# Substitutions in a minibinder against a Methanobacteriaceae nucleotidyltransferase

The target was a nucleotidyltransferase from Methanobacteriaceae.

Target sequence: MDFKLATELTRDIKKIKGVLSVIYPGAAASKTLKNVDLMVVHTAPSESNFSKVNDLVSGKFHIKQVTLDELGTNPELTAAMEGEGVLLHGKAVDITAEGMNLKSRIILTYDTTKMNQNDRNKLNRALYGGISTYKKDGERIVKEYPGIVSKINAQKLGKGVLMVDRFNSSLVTQTLKTFQAQWKEIPVWTY

Starting binder sequence: MENVRKYLPDEKNIEKLKAYLKRQGLDPDDEEILEIFARNVALRKEGKPPIGVTRVDEEIAEIL

Structure prediction before any mutation:
């Protein structure tokens, strides 16, 4: 389902009483939402309202219909949506505030073994920062600058291993892509 | 555009959002799409990344 069609269908879906939110999970959805075209969150279970949604949407599309209570008891489902979905309509659902007491994060591993040393050094300075030295008015000035890891409050777990809040992970992966590094992402729940 | 400016009152941020949409292969002049994403960015600026809030990238980070 393309995004424009999803917005058009949402115009009709939002008119159904009891529909709380309509979410577009996107192409990069997690294993749990893989092949889901649209997610509809209801305030309560209702066969009538679930049927009305199904009648508005072609049977070739996969619509995930859930209740707010189901989201509250299924952290894997909510983790799949956090940071990658688009809220098309309705209320943003903050399940982390409702008692899960867990954070959605990515363990990100990257491999620099195929990179030359100059590019490895540039990548390391982009991620972890560095020191710049220059002359101004006859004086040597030393300036320290932060990397992306510090700016987004990520954690270095080891060589080539980071822990990043899920909604910030794209800042790291875009940098890795710029340097043509290989990486893997492992979604996790943490304290 | 009135609704878009409700969420993103600074025209510079609207232009950044349009650049993001174009990079995603979406129509940057579609006001409905602009409003949806502007609302998602505004929710992010509240400091709470609820379910369905757009992932941070370079253009969105500049708005935040």
């Amino acid at each position: 389902m393309d995004f424009k069609l999803a917005t058009e269908l949402t115009r009709d879906i939002k008119k159904i009483k009891g529909v709380l939110s309509v979410i577009y999970p996107g192409a990069a959805a997690s294993k749990t939402l893989k092949n889901v075209d649209l997610m509809v969150v209801h305030t309560a279970p209702s066969e009538s309202n679930f049927s009305k949604v199904n009648d508005l949407v072609s049977g070739k599309f996969h619509i995930k219909q859930v209740t707010l209570d189901e989201l509250g008891t299924n952290p894997e489902l909510t983790a799949a949506m956090e940071g990658e979905g688009v809220l098309l309509h309705g209320k943003a659902v903050d399940i982390t505030a409702e008692g899960m007491n867990l954070k959605s994060r990515i363990i990100l591993t990257y491999d620099t073994t195929k990179m030359n040393q100059n590019d490895r050094n540039k990548l390391n300075r982009a991620l972890y920062g560095g020191i710049s030295t220059y002359k101004k008015d006859g004086e040597r000035i030393v300036k320290e600058y932060p990397g992306i890891v510090s700016k987004i409050n990520a954690q270095k777990l080891g060589k080539g291993v980071l822990m990043v809040d899920r909604f910030n992970s794209s800042l790291v992966t875009q940098t890795l892509k710029t340097f043509q590094a290989q990486w893997k992402e492992i979604p996790v729940w943490t304290y | 555009m009135e609704n878009v400016r409700k969420y993103l009152p600074d025209e510079k941020n609207i232009e950044k959002l349009k650049a993001y949409l174009k990079r995603q292969g979406l129509d940057p002049d579609d006001e409905e799409i602009l409003e949806i994403f502007a609302r998602n960015v505004a929710l992010r600026k509240e400091g709470k990344p609820p379910i369905g809030v757009t992932r941070v990238d370079e253009e969105i980070a500049e708005i935040l």

All structures and outcomes were computed rather than measured, with each effect judged by comparing predicted interfaces.

## The binding loop and the helix leading into it

The first variant combined R44A and R55H and was predicted to bind much more weakly than the starting design, which remained the baseline. Binder R44, in helix 3, had rested against target F167, while R55, in the following loop, had formed salt bridges with target E84 and E185. Alanine lacks the reach and histidine is mostly uncharged, so either could have mattered, but the variant could not be placed reliably on the target.

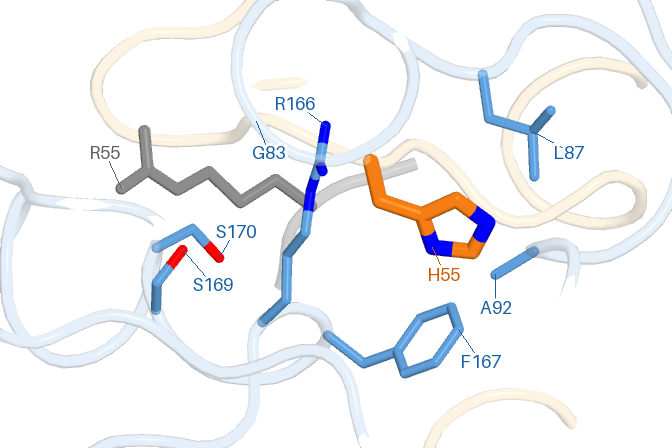
R55H near target G83, R166 and F167, with the old side chain in gray, the new one in orange and target residues in blue. Only one of the repeated predictions is pictured each time, with dashes for its possible hydrogen bonds; the text counts only contacts that most of the models share.

With T54L and V56Q, computed binding went up. Binder T54 had only grazed the target, whereas L54 packed against target V86 and made a backbone hydrogen bond with target G85. Q56 gave up the valine's packing on target F167 and L171 but kept its backbone bond to target S170. Binder G52 also gained a backbone bond with target M81, suggesting a better seated loop. Both substitutions entered the baseline.

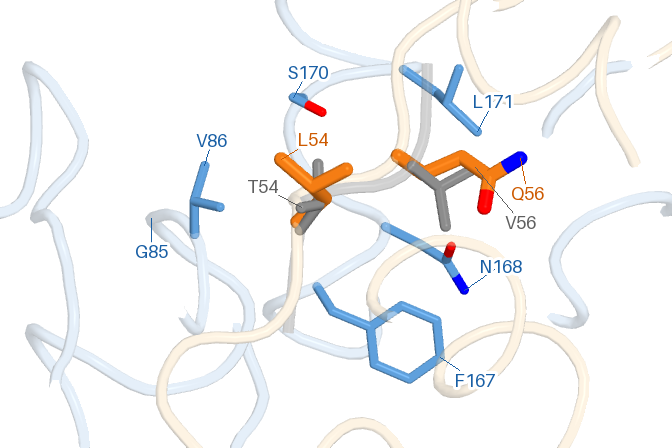
T54L and V56Q with target G85, V86, F167, S170 and L171.

I51R was predicted to diminish binding sharply. The isoleucine had nestled among target L71, T78, M81, E82, V93 and I95, and the arginine variant had no dependable bound structure. Burying a charge in this largely hydrophobic pocket was probably too costly.

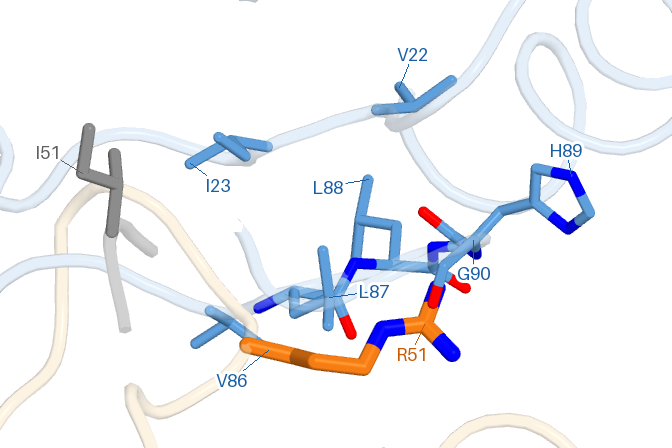
I51R, with the variant laid onto the earlier design's pose, near target I23, V86 and L88.

Predicted affinity was higher with P49R and V53S, and both were carried forward. R49 kept the proline's contact with target F167 and also reached target E82, an acidic partner suited to arginine. S53 made a backbone hydrogen bond with target E84, which the valine had hardly touched, although binder R55 lost its contacts with target G83. Neither substitution could be credited alone.

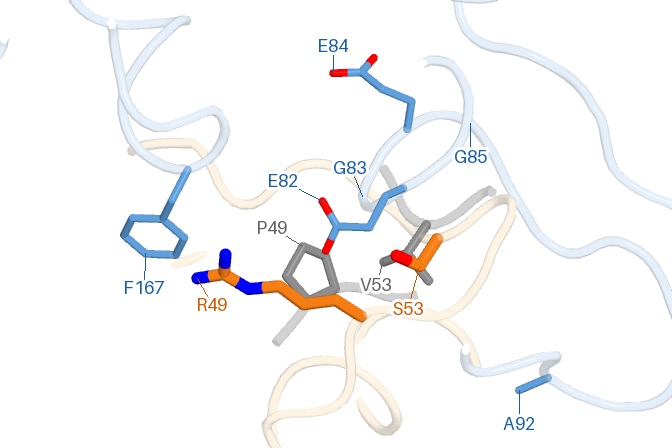
P49R and V53S with target E82, G83, E84 and F167.

P50Y was predicted to boost binding greatly and joined the baseline. The proline had touched target A92, while the tyrosine covered both A92 and target L87. Next door, binder R49 gained a backbone hydrogen bond with target I95. The broad ring, the release of proline's backbone constraint, or both may have helped.

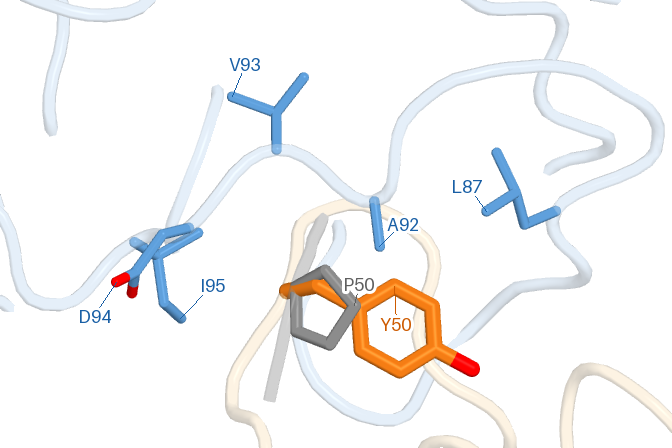
P50Y with target L87, A92 and I95.

The pair L54F and R55Y was computed to be unfavorable. F54 packed on target V86, which the leucine only brushed in this baseline. Y55 lay against target G83 and F167 but lost the arginine's salt bridge with target E185. That loss may have outweighed both the new packing and the removal of a positive charge near target R166.

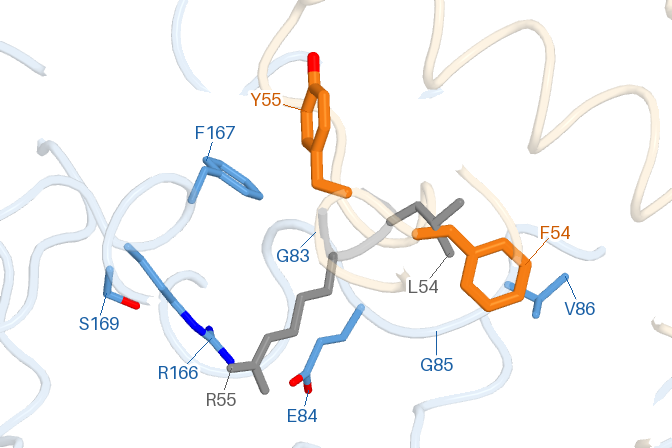
L54F and R55Y with target G83, V86, R166 and F167.

S53A left predicted affinity about the same, so the baseline kept serine. S53 had hydrogen bonded to the backbone of target G83, E84 and G85, and alanine retained only the G85 bond. New contacts elsewhere, including binder K48 against target D94, may have compensated. The serine hydroxyl appeared dispensable.

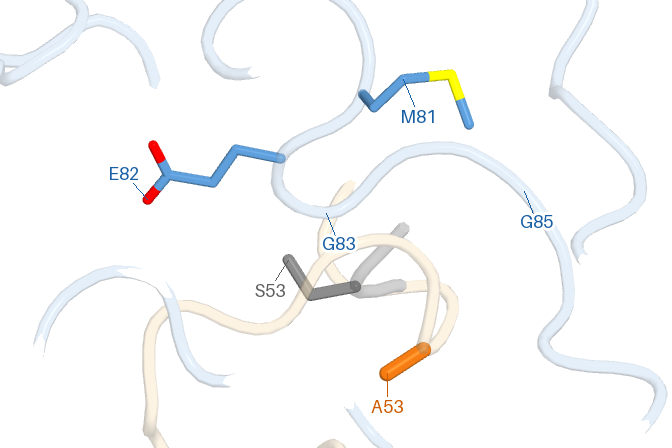
S53A with target M81, E82, G83 and G85.

## Helix 3 and the loop's pocket and surface contacts

Computed binding went down steeply with F37I and L43A, both in helix 3. Binder F37 had packed against target F3 and V86, and L43 against target A92. Smaller side chains plausibly left these hydrophobic surfaces poorly covered, but the variant's placement was too uncertain to tell.

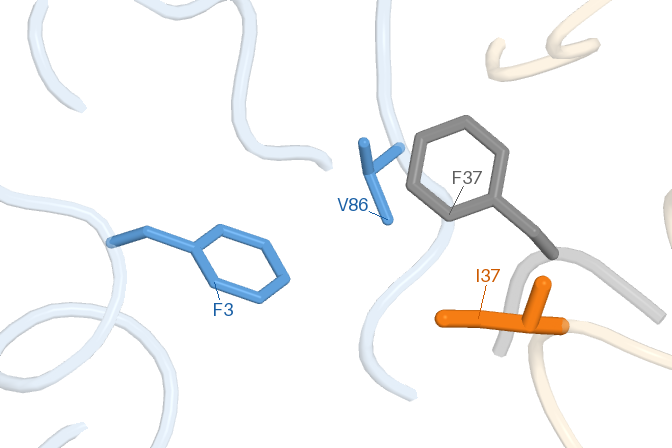
F37I with target F3 and V86.

A variant carrying R39Y and R55P was predicted to bind far more weakly. On helix 3, Y39 preserved the hydrogen bond to the backbone of target G90 and added packing on target L87. In the loop, P55 lost the salt bridge to target E185 and scarcely met the target, while neighboring Q56 lost its bond to target S170. Proline may have distorted the loop, though this pair alone could not separate the two effects.

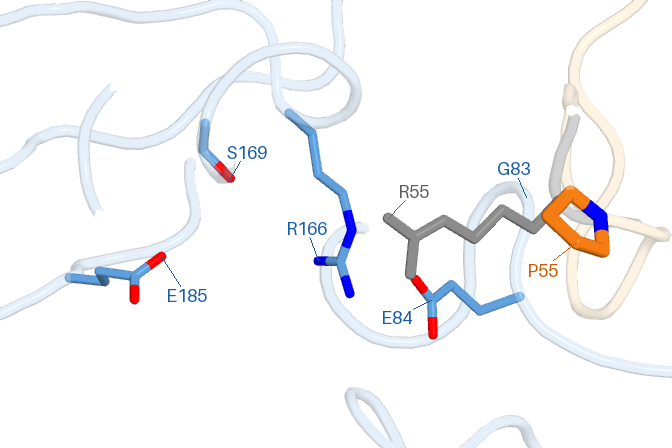
R55P with target G83, R166 and E185.

Predicted affinity was much lower with I51W and R55N. The tryptophan stayed in the isoleucine's pocket and additionally reached target M39 and L77. The asparagine touched target G83 but could not replace the salt bridge to target E185. Binder G52 and S53 also lost hydrogen bonds to the target backbone, suggesting that the loop had shifted.

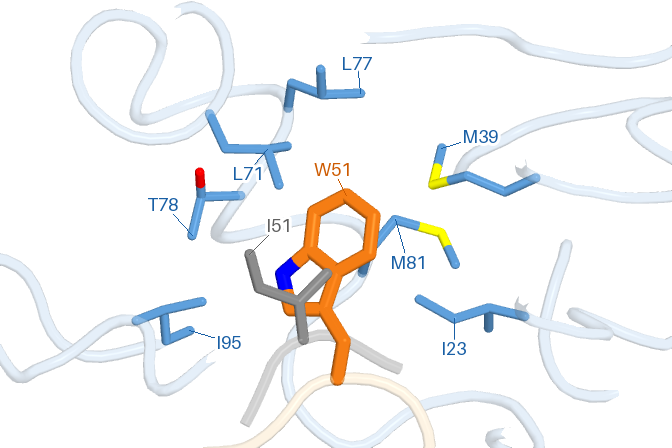
I51W among target I23, M39, L71, L77, M81 and I95.

Together, G52L and Q56F were computed to be strongly unfavorable. Binder G52 had made backbone hydrogen bonds with target M81 and V86, and leucine exchanged them for packing on target I23. F56 merely kept the backbone bond to target S170. A likely reading was that the loop needed glycine to approach so closely, although G52L was not tested alone.

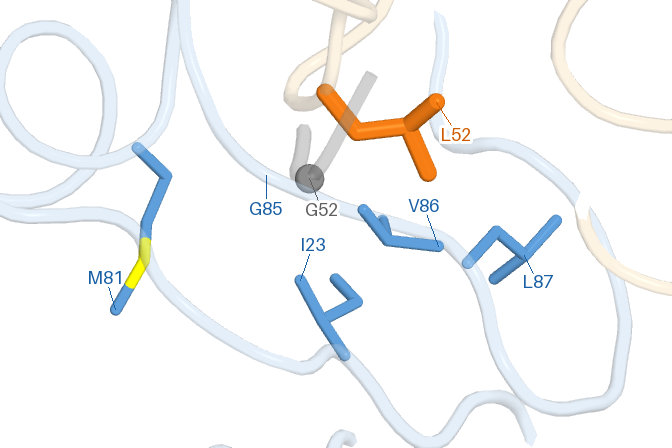
G52L with target I23, M81 and V86.

R55Y by itself was predicted to diminish binding greatly. The tyrosine only skimmed target E82 and G83, and the salt bridge with target E185 was gone, supporting a role for the positive charge. The predicted loss had been smaller when L54F accompanied it, so that phenylalanine may have offset part of the cost.

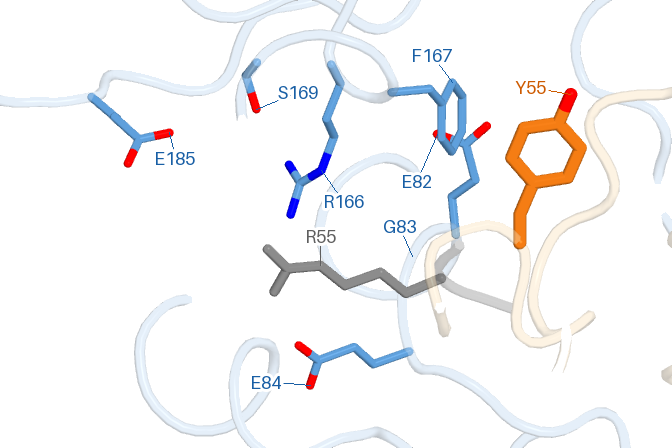
R55Y with target E82, G83, R166 and E185.

With I33M in helix 3 and S53V in the loop, computed binding went down. M33 kept the contact with target F3 and extended to target K4 and T7. Restoring valine at position 53 kept the backbone bond with target E84 but lost those with target G83 and G85. A branched side chain may have suited this loop less well than serine or alanine, but the methionine's share was unknown.

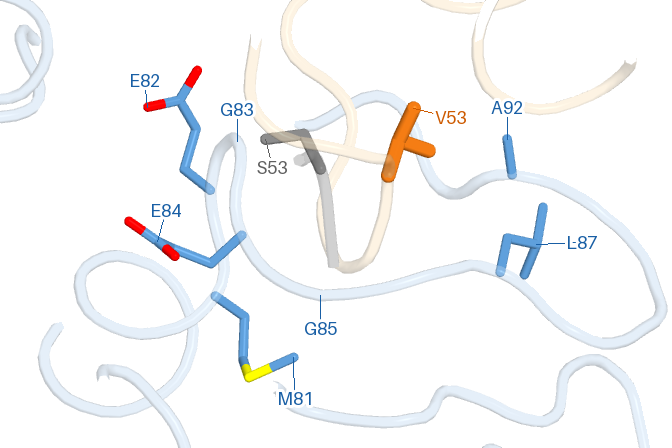
S53V with target G83, E84 and G85.

The combination of R39K and L43V was predicted to bind much more weakly. K39 still bonded to the backbone of target G90, and V43 still touched target A92, so their own contacts did not explain the result. Several loop contacts changed, but much as they had with S53A.

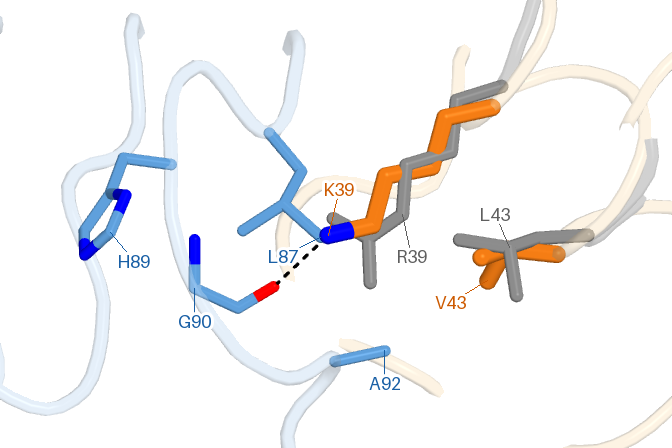
R39K and L43V with target L87, G90 and A92.

R44P was computed to be highly unfavorable. The arginine had leaned on target F167, whereas the proline made no lasting contact with the target. That packing had also disappeared with S53A at little predicted cost. The likelier cause was therefore disruption of helix 3, since proline cannot donate a backbone hydrogen bond.

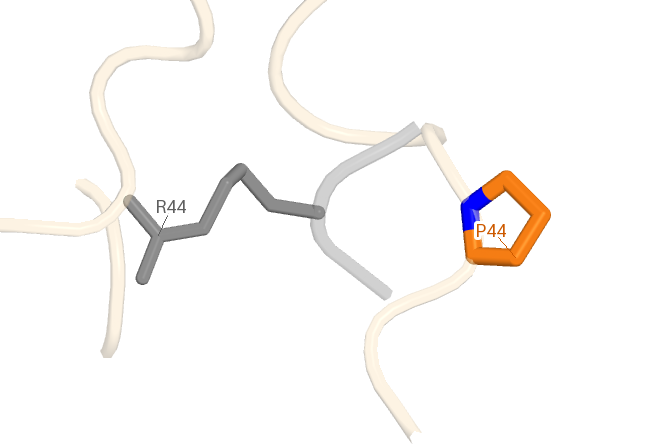
R44P, with the old binder laid onto the new pose and no target residue close enough to be drawn.

Predicted affinity was lower with I51W alone. The tryptophan added contacts with target M39, V41 and L77 but no longer packed on target V93, and binder G52 lost its backbone bond with target V86. The bulky ring may have filled the pocket at the expense of the loop's fit. The larger predicted drop for I51W with R55N implied that losing R55 carried its own cost.

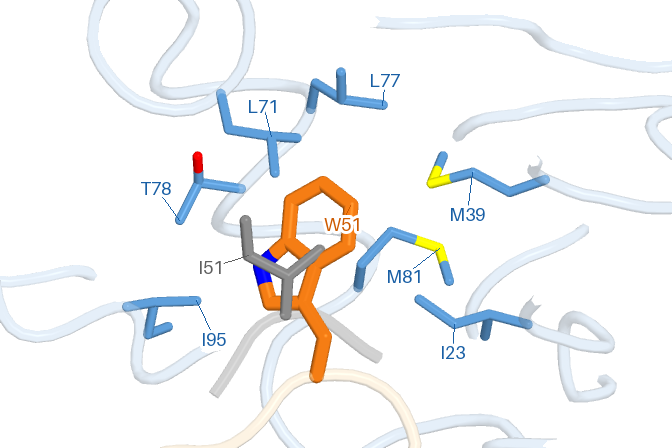
I51W with target I23, M39, L77, T78 and M81.

On its own, R39Y was predicted to diminish binding. The tyrosine lay against target L87, this time without the arginine's hydrogen bond to target G90. That bond could not be the whole explanation, because both earlier variants at this position had kept it. Arginine's length and broad charged tip may simply have fitted best. The steeper predicted fall with R55P included again pointed to position 55.

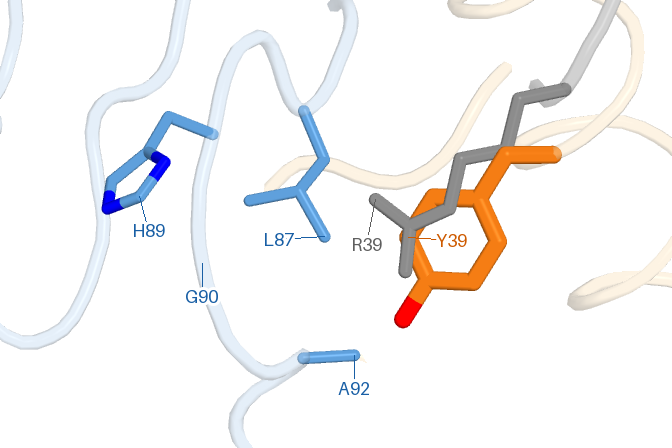
R39Y with target L87, H89 and G90.

Computed binding fell a long way with I36M and F37V. M36 kept the contact with target L88 but traded target T7 for F3. V37 hardly reached target F3 and lost target V86, and binder I33 also came away from F3. As in the variant containing F37I, removing the aromatic ring may have undermined this hydrophobic cluster, although neither variant isolated it.

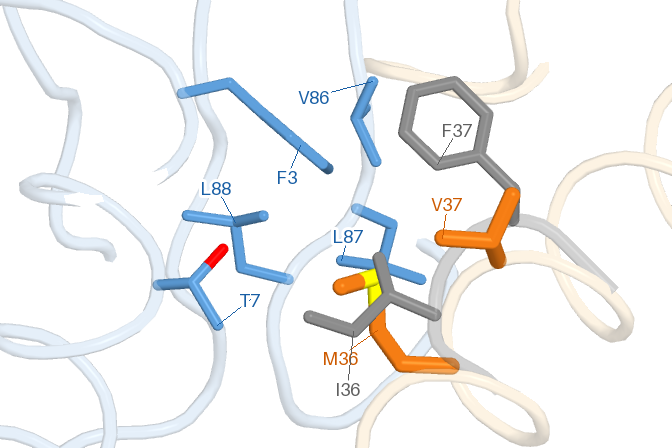
I36M and F37V with target F3, T7, V86 and L88.

## The interface as a whole

The best design was the baseline established by P50Y, carrying P49R, P50Y, V53S, T54L and V56Q. It was predicted to bind much more tightly than the starting design, with a confidently modelled interface.

Final binder sequence: MENVRKYLPDEKNIEKLKAYLKRQGLDPDDEEILEIFARNVALRKEGKRYIGSLRQDEEIAEIL

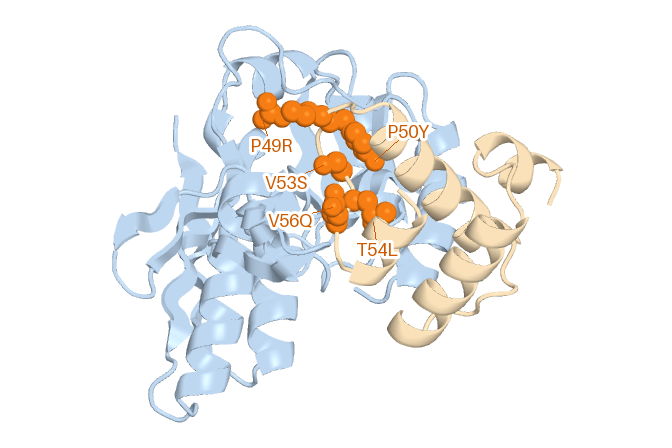
The whole final complex, with the target in pale blue, the binder in pale orange and side chains that differ from the start as orange spheres.

The predictions favored a binder loop lying closely along target residues 81 to 86. Its preferred side chains were tyrosine at 50 over target L87 and A92, a medium-sized hydrophobic isoleucine at 51 in the pocket, and arginine at 55 facing target E185. Glycine at 52 and a small serine or alanine at 53 appeared to suit the backbone pairing. R49, which formed a salt bridge with target E82 in the final model, was favored only as part of a pair, as were L54 and Q56.

On helix 3, the predictions favored keeping hydrophobic I33, I36 and aromatic F37 against the patch formed by target F3, T7, V86 and L88, along with R39, L43 and R44, though the evidence for the hydrophobic positions came from paired substitutions. They disfavored arginine or tryptophan at 51, tyrosine at 39, proline at 44, and every variant that removed the arginine at 55, even where the replacement touched more of the target.